Shaping a minibinder against guanylate kinase

An exposed valine stands near the start of a helix in guanylate kinase from Pilimelia terevasa, with a lysine-bearing loop beside it. This patch is the target of a 66-residue minibinder, which lays two helices across it.

Target sequence: MPALVLYGAPAAGKDTVTDALKRISPRYSLFPRLKVGPGKTAGYRMSSEAAIEALRAAKEIVWENRRYAALYAIDRPMLDMMLTKGNIPILHMGQPEGIEAVVRHVGPKRCVVVHLWCARVEAIRRLKLRDSVSVAARLKAWDDTPEILSPCLRIDTGVTKPPVTAALIHAQMPDHRRDGALAPPMPG

Starting binder: MKELDEDVKEIVKYIQNNYKNSPKGTEEAFERILEEILKILKKLMGLSDKEVKKIRKELRKAFKKR

Here is the predicted structure of the unmutated complex.
């Protein structure tokens, strides 16, 4: 099964596009990163420094980064399990090095990379509508998100609506026609 | 329908960029991708069969003009 990387700055539309993709197929599933540290727990597999160190020693961390006083990790066992189960894991990414790590693990023929972007003025508008308290910090993260030149699908979410964006992404997926399915998709 | 016209433009740009250098196979590739996209848009945007037929016609017309 292919993996999907959605690369982009804050406010680039990664969550909205993820929701639209899930409406196309239940096989799309946001990857539940391991997290150590404070803050939001929903959507993560909460872990410990010791558990992360064991994964590092076993070379089972695909990508890790620290943000907001917390450590986030993409671990090989969960990623491989999702792909084997017939899901399409969606990995939200804000650093180019994380894209390279995922593509190296999954293989370039089994990984679709999409760059979601929007004009800075649109990013400001979206950030203010969602949470006025952290606009400055998130806009700095937007400014710090580099362009990527690797072969990928690029979509301006300021002009392309979420259903259209999801349709274009799905059309890029290698096995969207069911021709290679030897087993039915797993329930739930 | 003005919003659908803008959506049509974005879809045409995507298809033309993917097939710009394939003049002899381009119509067949366009038709396959067009039908997949229409199926998805019908589901996600709640389009009627009549709306889908109209959009298909407009996308084909726009593609042939380019």

All structures and binding changes here come from computer prediction, and none from experiment.

At the start, binder Asp7, Ile11 and Leu41 surround that valine, Val164, while binder Glu3 and Asp7 form salt bridges with target Lys161. Each trial makes script-chosen mutations in the best binder so far, called the template.

Q: Binder Tyr14 touches target Leu153 and Leu168 and hydrogen-bonds to Gln172. Glu36 pairs with target Arg177, Ile37 grazes target Ala167 and Leu168, and Leu41 meets target Val164. What do Tyr14→Phe, Glu36→Ile, Ile37→Val and Leu41→Ile do?

A: Predicted affinity is about the same, so the template stays. Phe14 adds target Ile155, Ile36 meets target Ala171, Val37 settles against its neighbours and Ile41 keeps its partner. The added nonpolar contact may offset the lost hydrogen bonding and salt bridge.

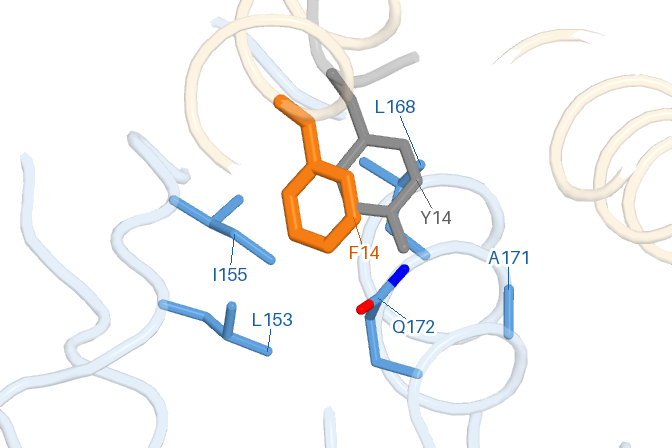
Tyr14→Phe near target Leu153, Ile155, Leu168 and Gln172, with the old side chain gray, the new one orange and target residues blue. The close-ups each come from a single predicted structure, whose polar contacts are dashed; the discussion ignores those that don't recur across predictions.

Q: Binder Glu10 rests against target Val159, while Arg32 has no lasting contact. What comes of Glu10→Gln and Arg32→Pro?

A: This design is predicted to bind more tightly and becomes the template. Gln10 reaches target Thr160 as well as Val159, and Pro32 stays clear of the target. A neutral amide may be easier than a charge to tuck against this loop, though either mutation could be responsible.

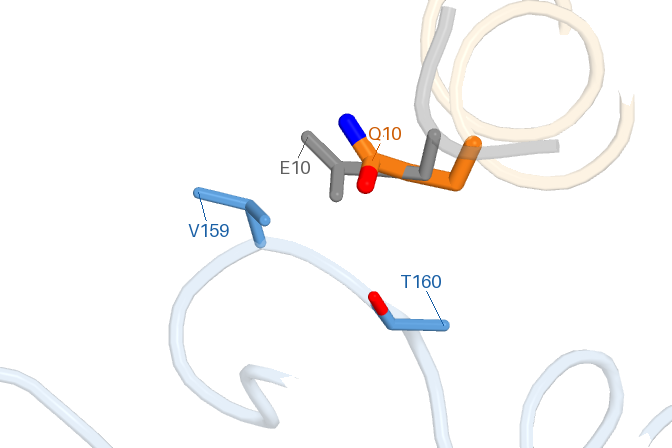
Glu10→Gln beside target Val159 and Thr160.

Q: Binder Lys43 hydrogen-bonds to the backbone of target Arg23. Leu44 bonds to that arginine through its own backbone and nestles among target Arg23, Ile24 and Pro163. How about Lys43→Leu and Leu44→Ala?

A: Predicted affinity is far lower, and the binder cannot be placed reliably. Leucine's side chain cannot hydrogen-bond and alanine fills little space, so the pair probably removes an anchor.

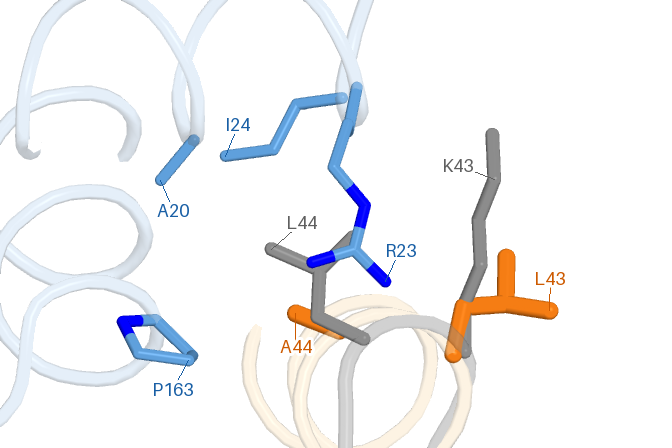
Lys43→Leu and Leu44→Ala laid onto the earlier pose, near target Arg23, Ile24 and Pro163.

Q: In the binder's loop, Tyr19 brushes target Pro184 and Ser22 has no regular partner. What follows from Tyr19→Arg and Ser22→Gly?

A: The variant is predicted to bind more weakly. Its pose shifts, and neither new residue holds on to the target. Losing the ring or adding flexible glycine may loosen the loop.

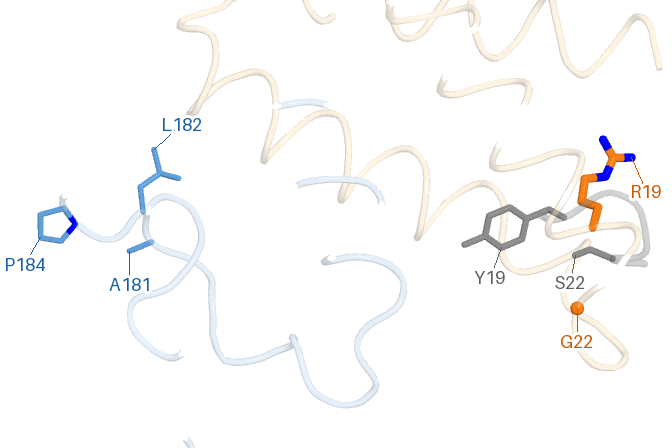
Tyr19→Arg and Ser22→Gly with target Ala181, Leu182 and Pro184.

Q: Binder Glu3 pairs with target Lys161, Ser22 is free, and Lys43 and Leu44 hold target Arg23. What happens with Glu3→Ile, Ser22→His, Lys43→Arg and Leu44→Tyr?

A: Much weaker binding is predicted. Tyr44 keeps leucine's neighbours and hydrogen-bonds to target Arg23, but Ile3 only skims target Val164, and His22 and Arg43 find no steady partner. The lost salt bridge and Lys43 hydrogen bond are plausible costs.

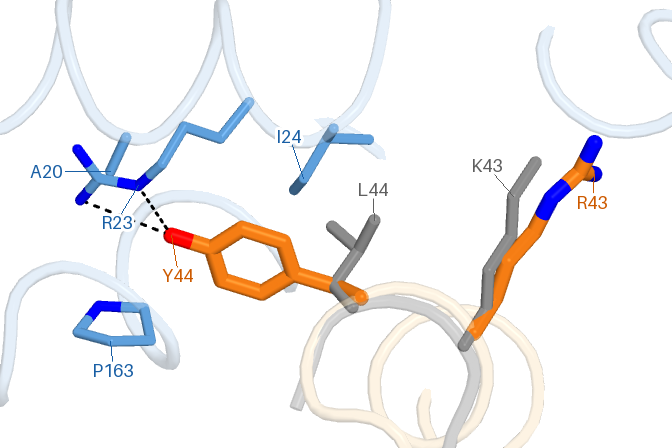
Lys43→Arg and Leu44→Tyr near target Arg23, Ile24 and Pro163, with the old binder laid onto the new pose.

Q: Binder Leu4 is off the interface, Tyr19 brushes target Pro184, Ala29 touches target Leu182, and Glu36 now hydrogen-bonds to target His170. What about Leu4→Tyr, Tyr19→Lys, Ala29→Ile and Glu36→Ser?

A: Predicted affinity hardly moves, and the template is kept. None of the new residues engages the target, although binder Glu6 picks up target Val159. The lost contacts may be dispensable, or compensated.

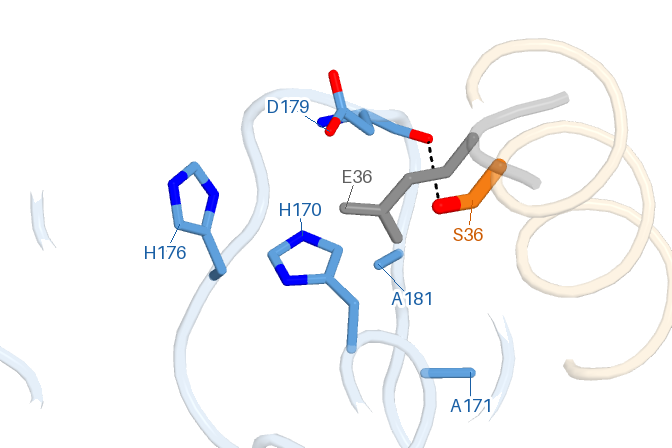
Glu36→Ser near target His170, Ala171 and His176.

Q: Binder Gln10 lies along target Val159 and Thr160, and Ser22 remains free. How do Gln10→Lys and Ser22→Leu fare?

A: The design is predicted to bind far more weakly, with no dependable placement. Lys10 might be repelled by target Lys161, or leucine might disturb the binder's loop.

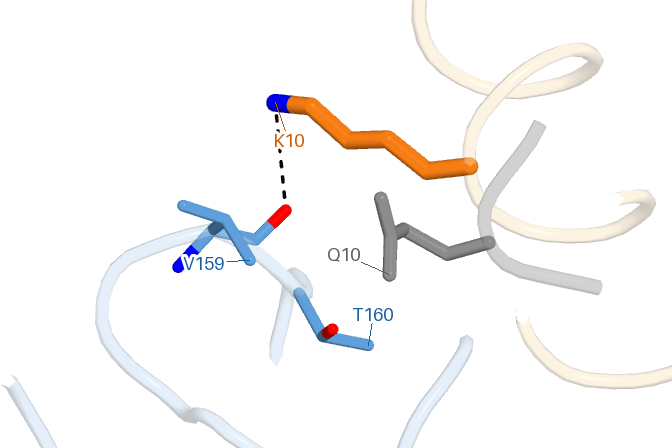
Gln10→Lys with target Val159 and Thr160.

Q: Binder Tyr14 and Glu36 hydrogen-bond to target Gln172 and His170 respectively, while Ile37 touches target Ala171 and Ile33 grazes it. What do Tyr14→Phe, Ile33→Met, Glu36→Val and Ile37→Val bring?

A: Predicted affinity is higher, and all four join the template. In a shifted pose, Phe14 adds target Ile155, Met33 and Val36 meet target Ala171, and Val37 makes only light contact. Binder Asn18 gains a hydrogen bond to the backbone of target Arg154. A more nonpolar face probably seats better here. Phe14 and Val37 also appear in the neutral first trial, so the combination seems to matter.

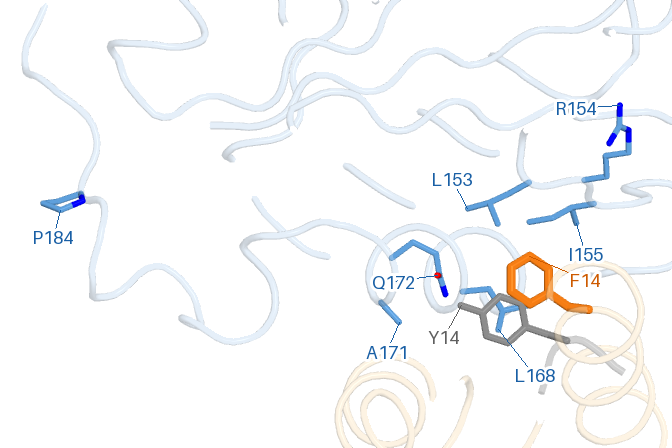
Tyr14→Phe among target Leu153, Ile155, Leu168 and Gln172.

Q: Neither Lys13 nor Pro32 of the binder has a steady target contact. What is the effect of Lys13→Asn and Pro32→Arg?

A: Predicted affinity falls sharply. Both positions stay off the target, yet binder Ile11, Tyr19 and Lys43 lose contacts. The cause looks indirect, and local contacts do not explain it.

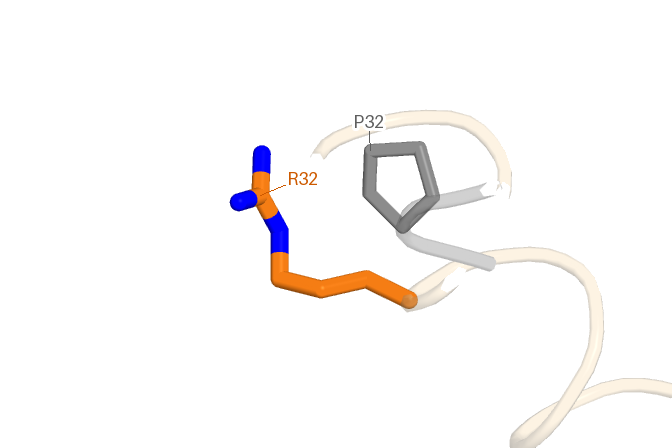
Pro32→Arg, with no target residue close enough to draw.

Q: Binder Glu3 pairs with target Lys161, Gln10 touches target Val159 and Thr160, Met33 meets target Ala171, and Lys39 is unengaged. What results from Glu3→Pro, Gln10→Met, Met33→Ile and Lys39→Arg?

A: This variant is expected to bind much more weakly. Met10 turns to target Ile155 and Leu168, and Arg39 bonds to the backbone of target Ala183. That apparently cannot make up for a lost salt bridge, fainter contact from Ile33 and the release of binder Asn18.

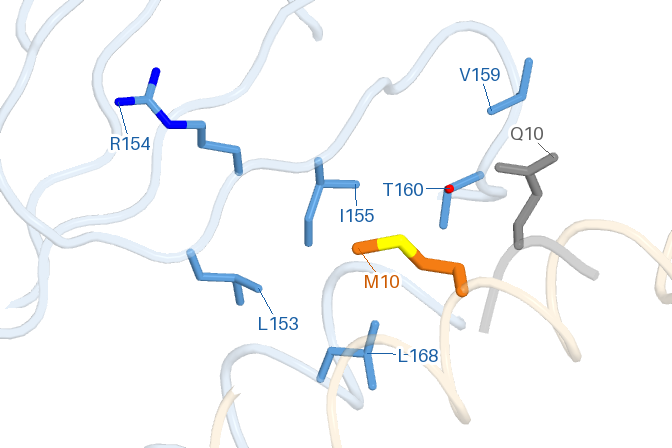
Gln10→Met with target Ile155, Val159, Thr160 and Leu168.

Q: Binder Ile40 sits against target Ile24, Ala167 and His170, while Lys13 has no partner. How do Lys13→Asn and Ile40→Ala turn out?

A: Tighter binding is predicted, making this the template. Ala40 keeps target Ile24 and Ala167, and Asn13 stays free. Binder Gln10 now hydrogen-bonds to the backbone of target Val159 and Lys161, and Leu44 reaches target Ala20. A smaller side chain may let the helices settle, though its effect is not isolated.

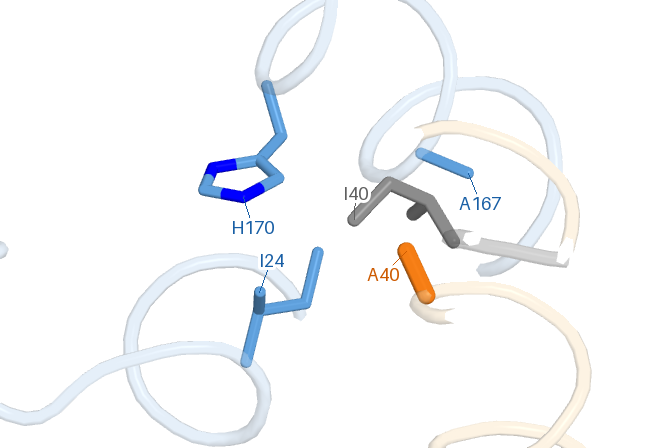
Ile40→Ala beside target Ile24, Ala167 and His170.

Q: Binder Pro32 and Lys53, the latter on the third helix, lack lasting contacts. What about Pro32→Arg and Lys53→Glu?

A: Predicted affinity is lower. Arg32 skims target Arg177, Glu53 stays clear, and binder Gln10 loses its hydrogen bonds to the target backbone. Like charges or a change in helix shape could contribute.

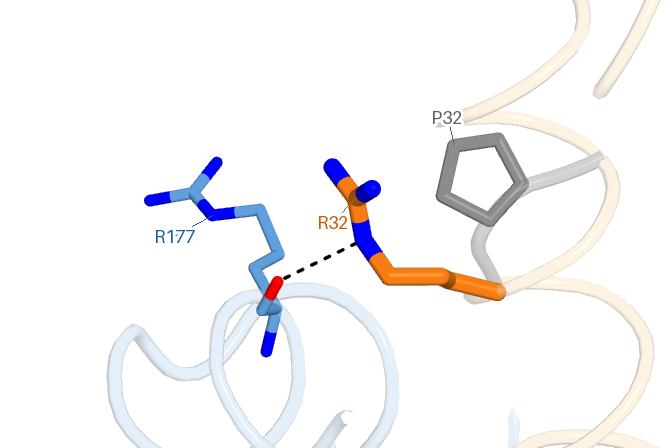
Pro32→Arg near target Arg177.

Q: Binder Ile11 leans on target Leu168, and Pro32 is off the interface. What happens with Ile11→Val and Pro32→Arg?

A: The pair is predicted to bind more weakly. Val11 only grazes target Val164 and Leu168, Arg32 has no partner, and binder Gln10 again loses its hydrogen bonds. The first helix may sit less snugly in this combination.

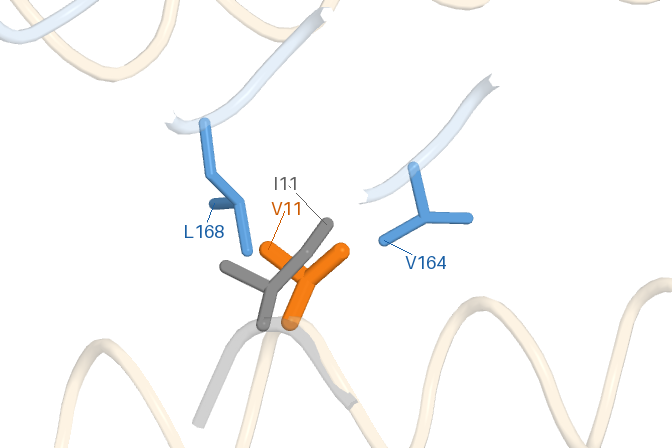
Ile11→Val with target Val164 and Leu168.

Q: Binder Val37 lightly touches target Ala167, Leu168 and Ala171, Ala40 meets target Ile24 and Ala167, and binder Lys20 and Ala29 are free. What do Lys20→Arg, Ala29→Leu, Val37→Asp and Ala40→Gly do?

A: Predicted affinity is far lower, and no trustworthy arrangement emerges. Aspartate would put a charge against a nonpolar surface and glycine tends to destabilize helices, making both likely suspects.

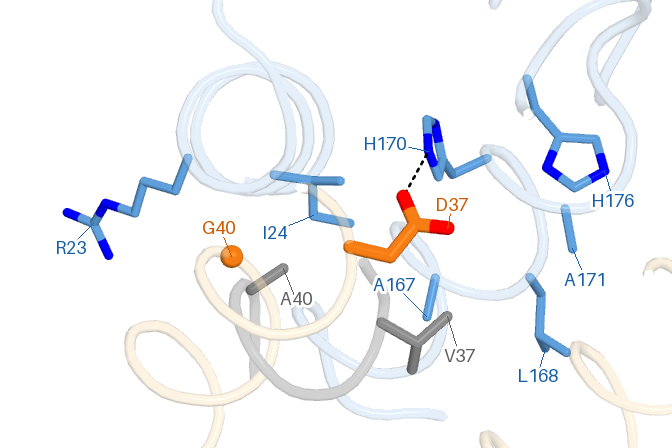
Val37→Asp and Ala40→Gly with target Ile24, Ala167, Leu168 and Ala171.

Q: Binder Asp7 pairs with target Lys161 and touches Val164, Ile11 meets target Leu168, and binder Gly25 and Pro32 have no partners. What comes of Asp7→Ile, Ile11→Val, Gly25→Leu and Pro32→Arg?

A: The design is predicted to bind more tightly, and all four are kept. Ile7 covers target Val164 without the salt bridge, Val11 holds target Leu168, Leu25 reaches target Leu182, and Arg32 brushes target Arg178 and Asp179. Val11 and Arg32 alone lower predicted affinity in this template, so the gain points to Ile7, Leu25 or both, probably through nonpolar contact.

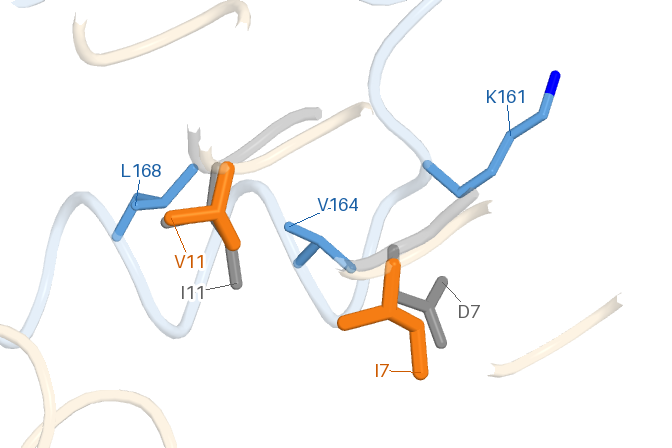
Asp7→Ile and Ile11→Val near target Lys161, Val164 and Leu168.

That last design is the best overall, with a confidently modelled interface and far higher predicted affinity than the start.

Final binder: MKELDEIVKQVVNFIQNNYKNSPKLTEEAFERMLEVVLKALKKLMGLSDKEVKKIRKELRKAFKKR

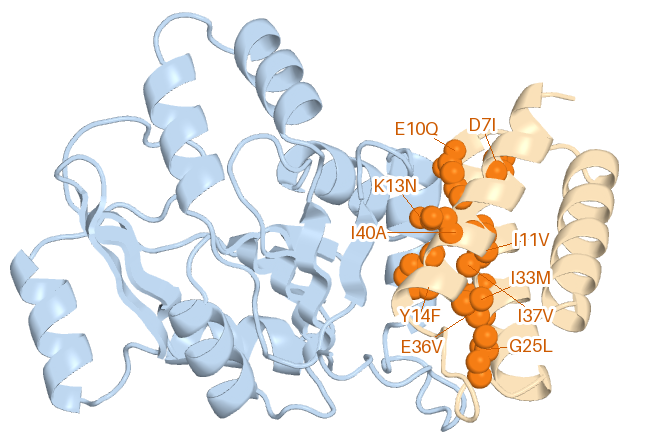
The final complex, with the target pale blue, the binder pale orange and side chains that differ from the start as orange spheres.

The predictions favor a nonpolar centre built largely from modest side chains. On the binder's first helix, Ile7 and Val11 cover target Val164 and Leu168, and aromatic Phe14 spans target Leu153, Ile155 and Leu168. On the second, Val36, Val37, small Ala40, Leu41, Leu44 and Met45 line the target helix from Pro163 to Ala171 and reach target Ile24. From the loop, binder Tyr19 and Leu25 meet target Leu182.

Around that centre, the favored design hydrogen-bonds to the target backbone through binder Gln10, Asn18, Tyr19 and Lys43, and it retains Glu3. Because the mutations come in groups, the warnings are inferences: the predictions argue against charge at binder position 37 combined with glycine at 40, lysine or methionine at 10, giving up Glu3, and replacing Lys43 and Leu44 together.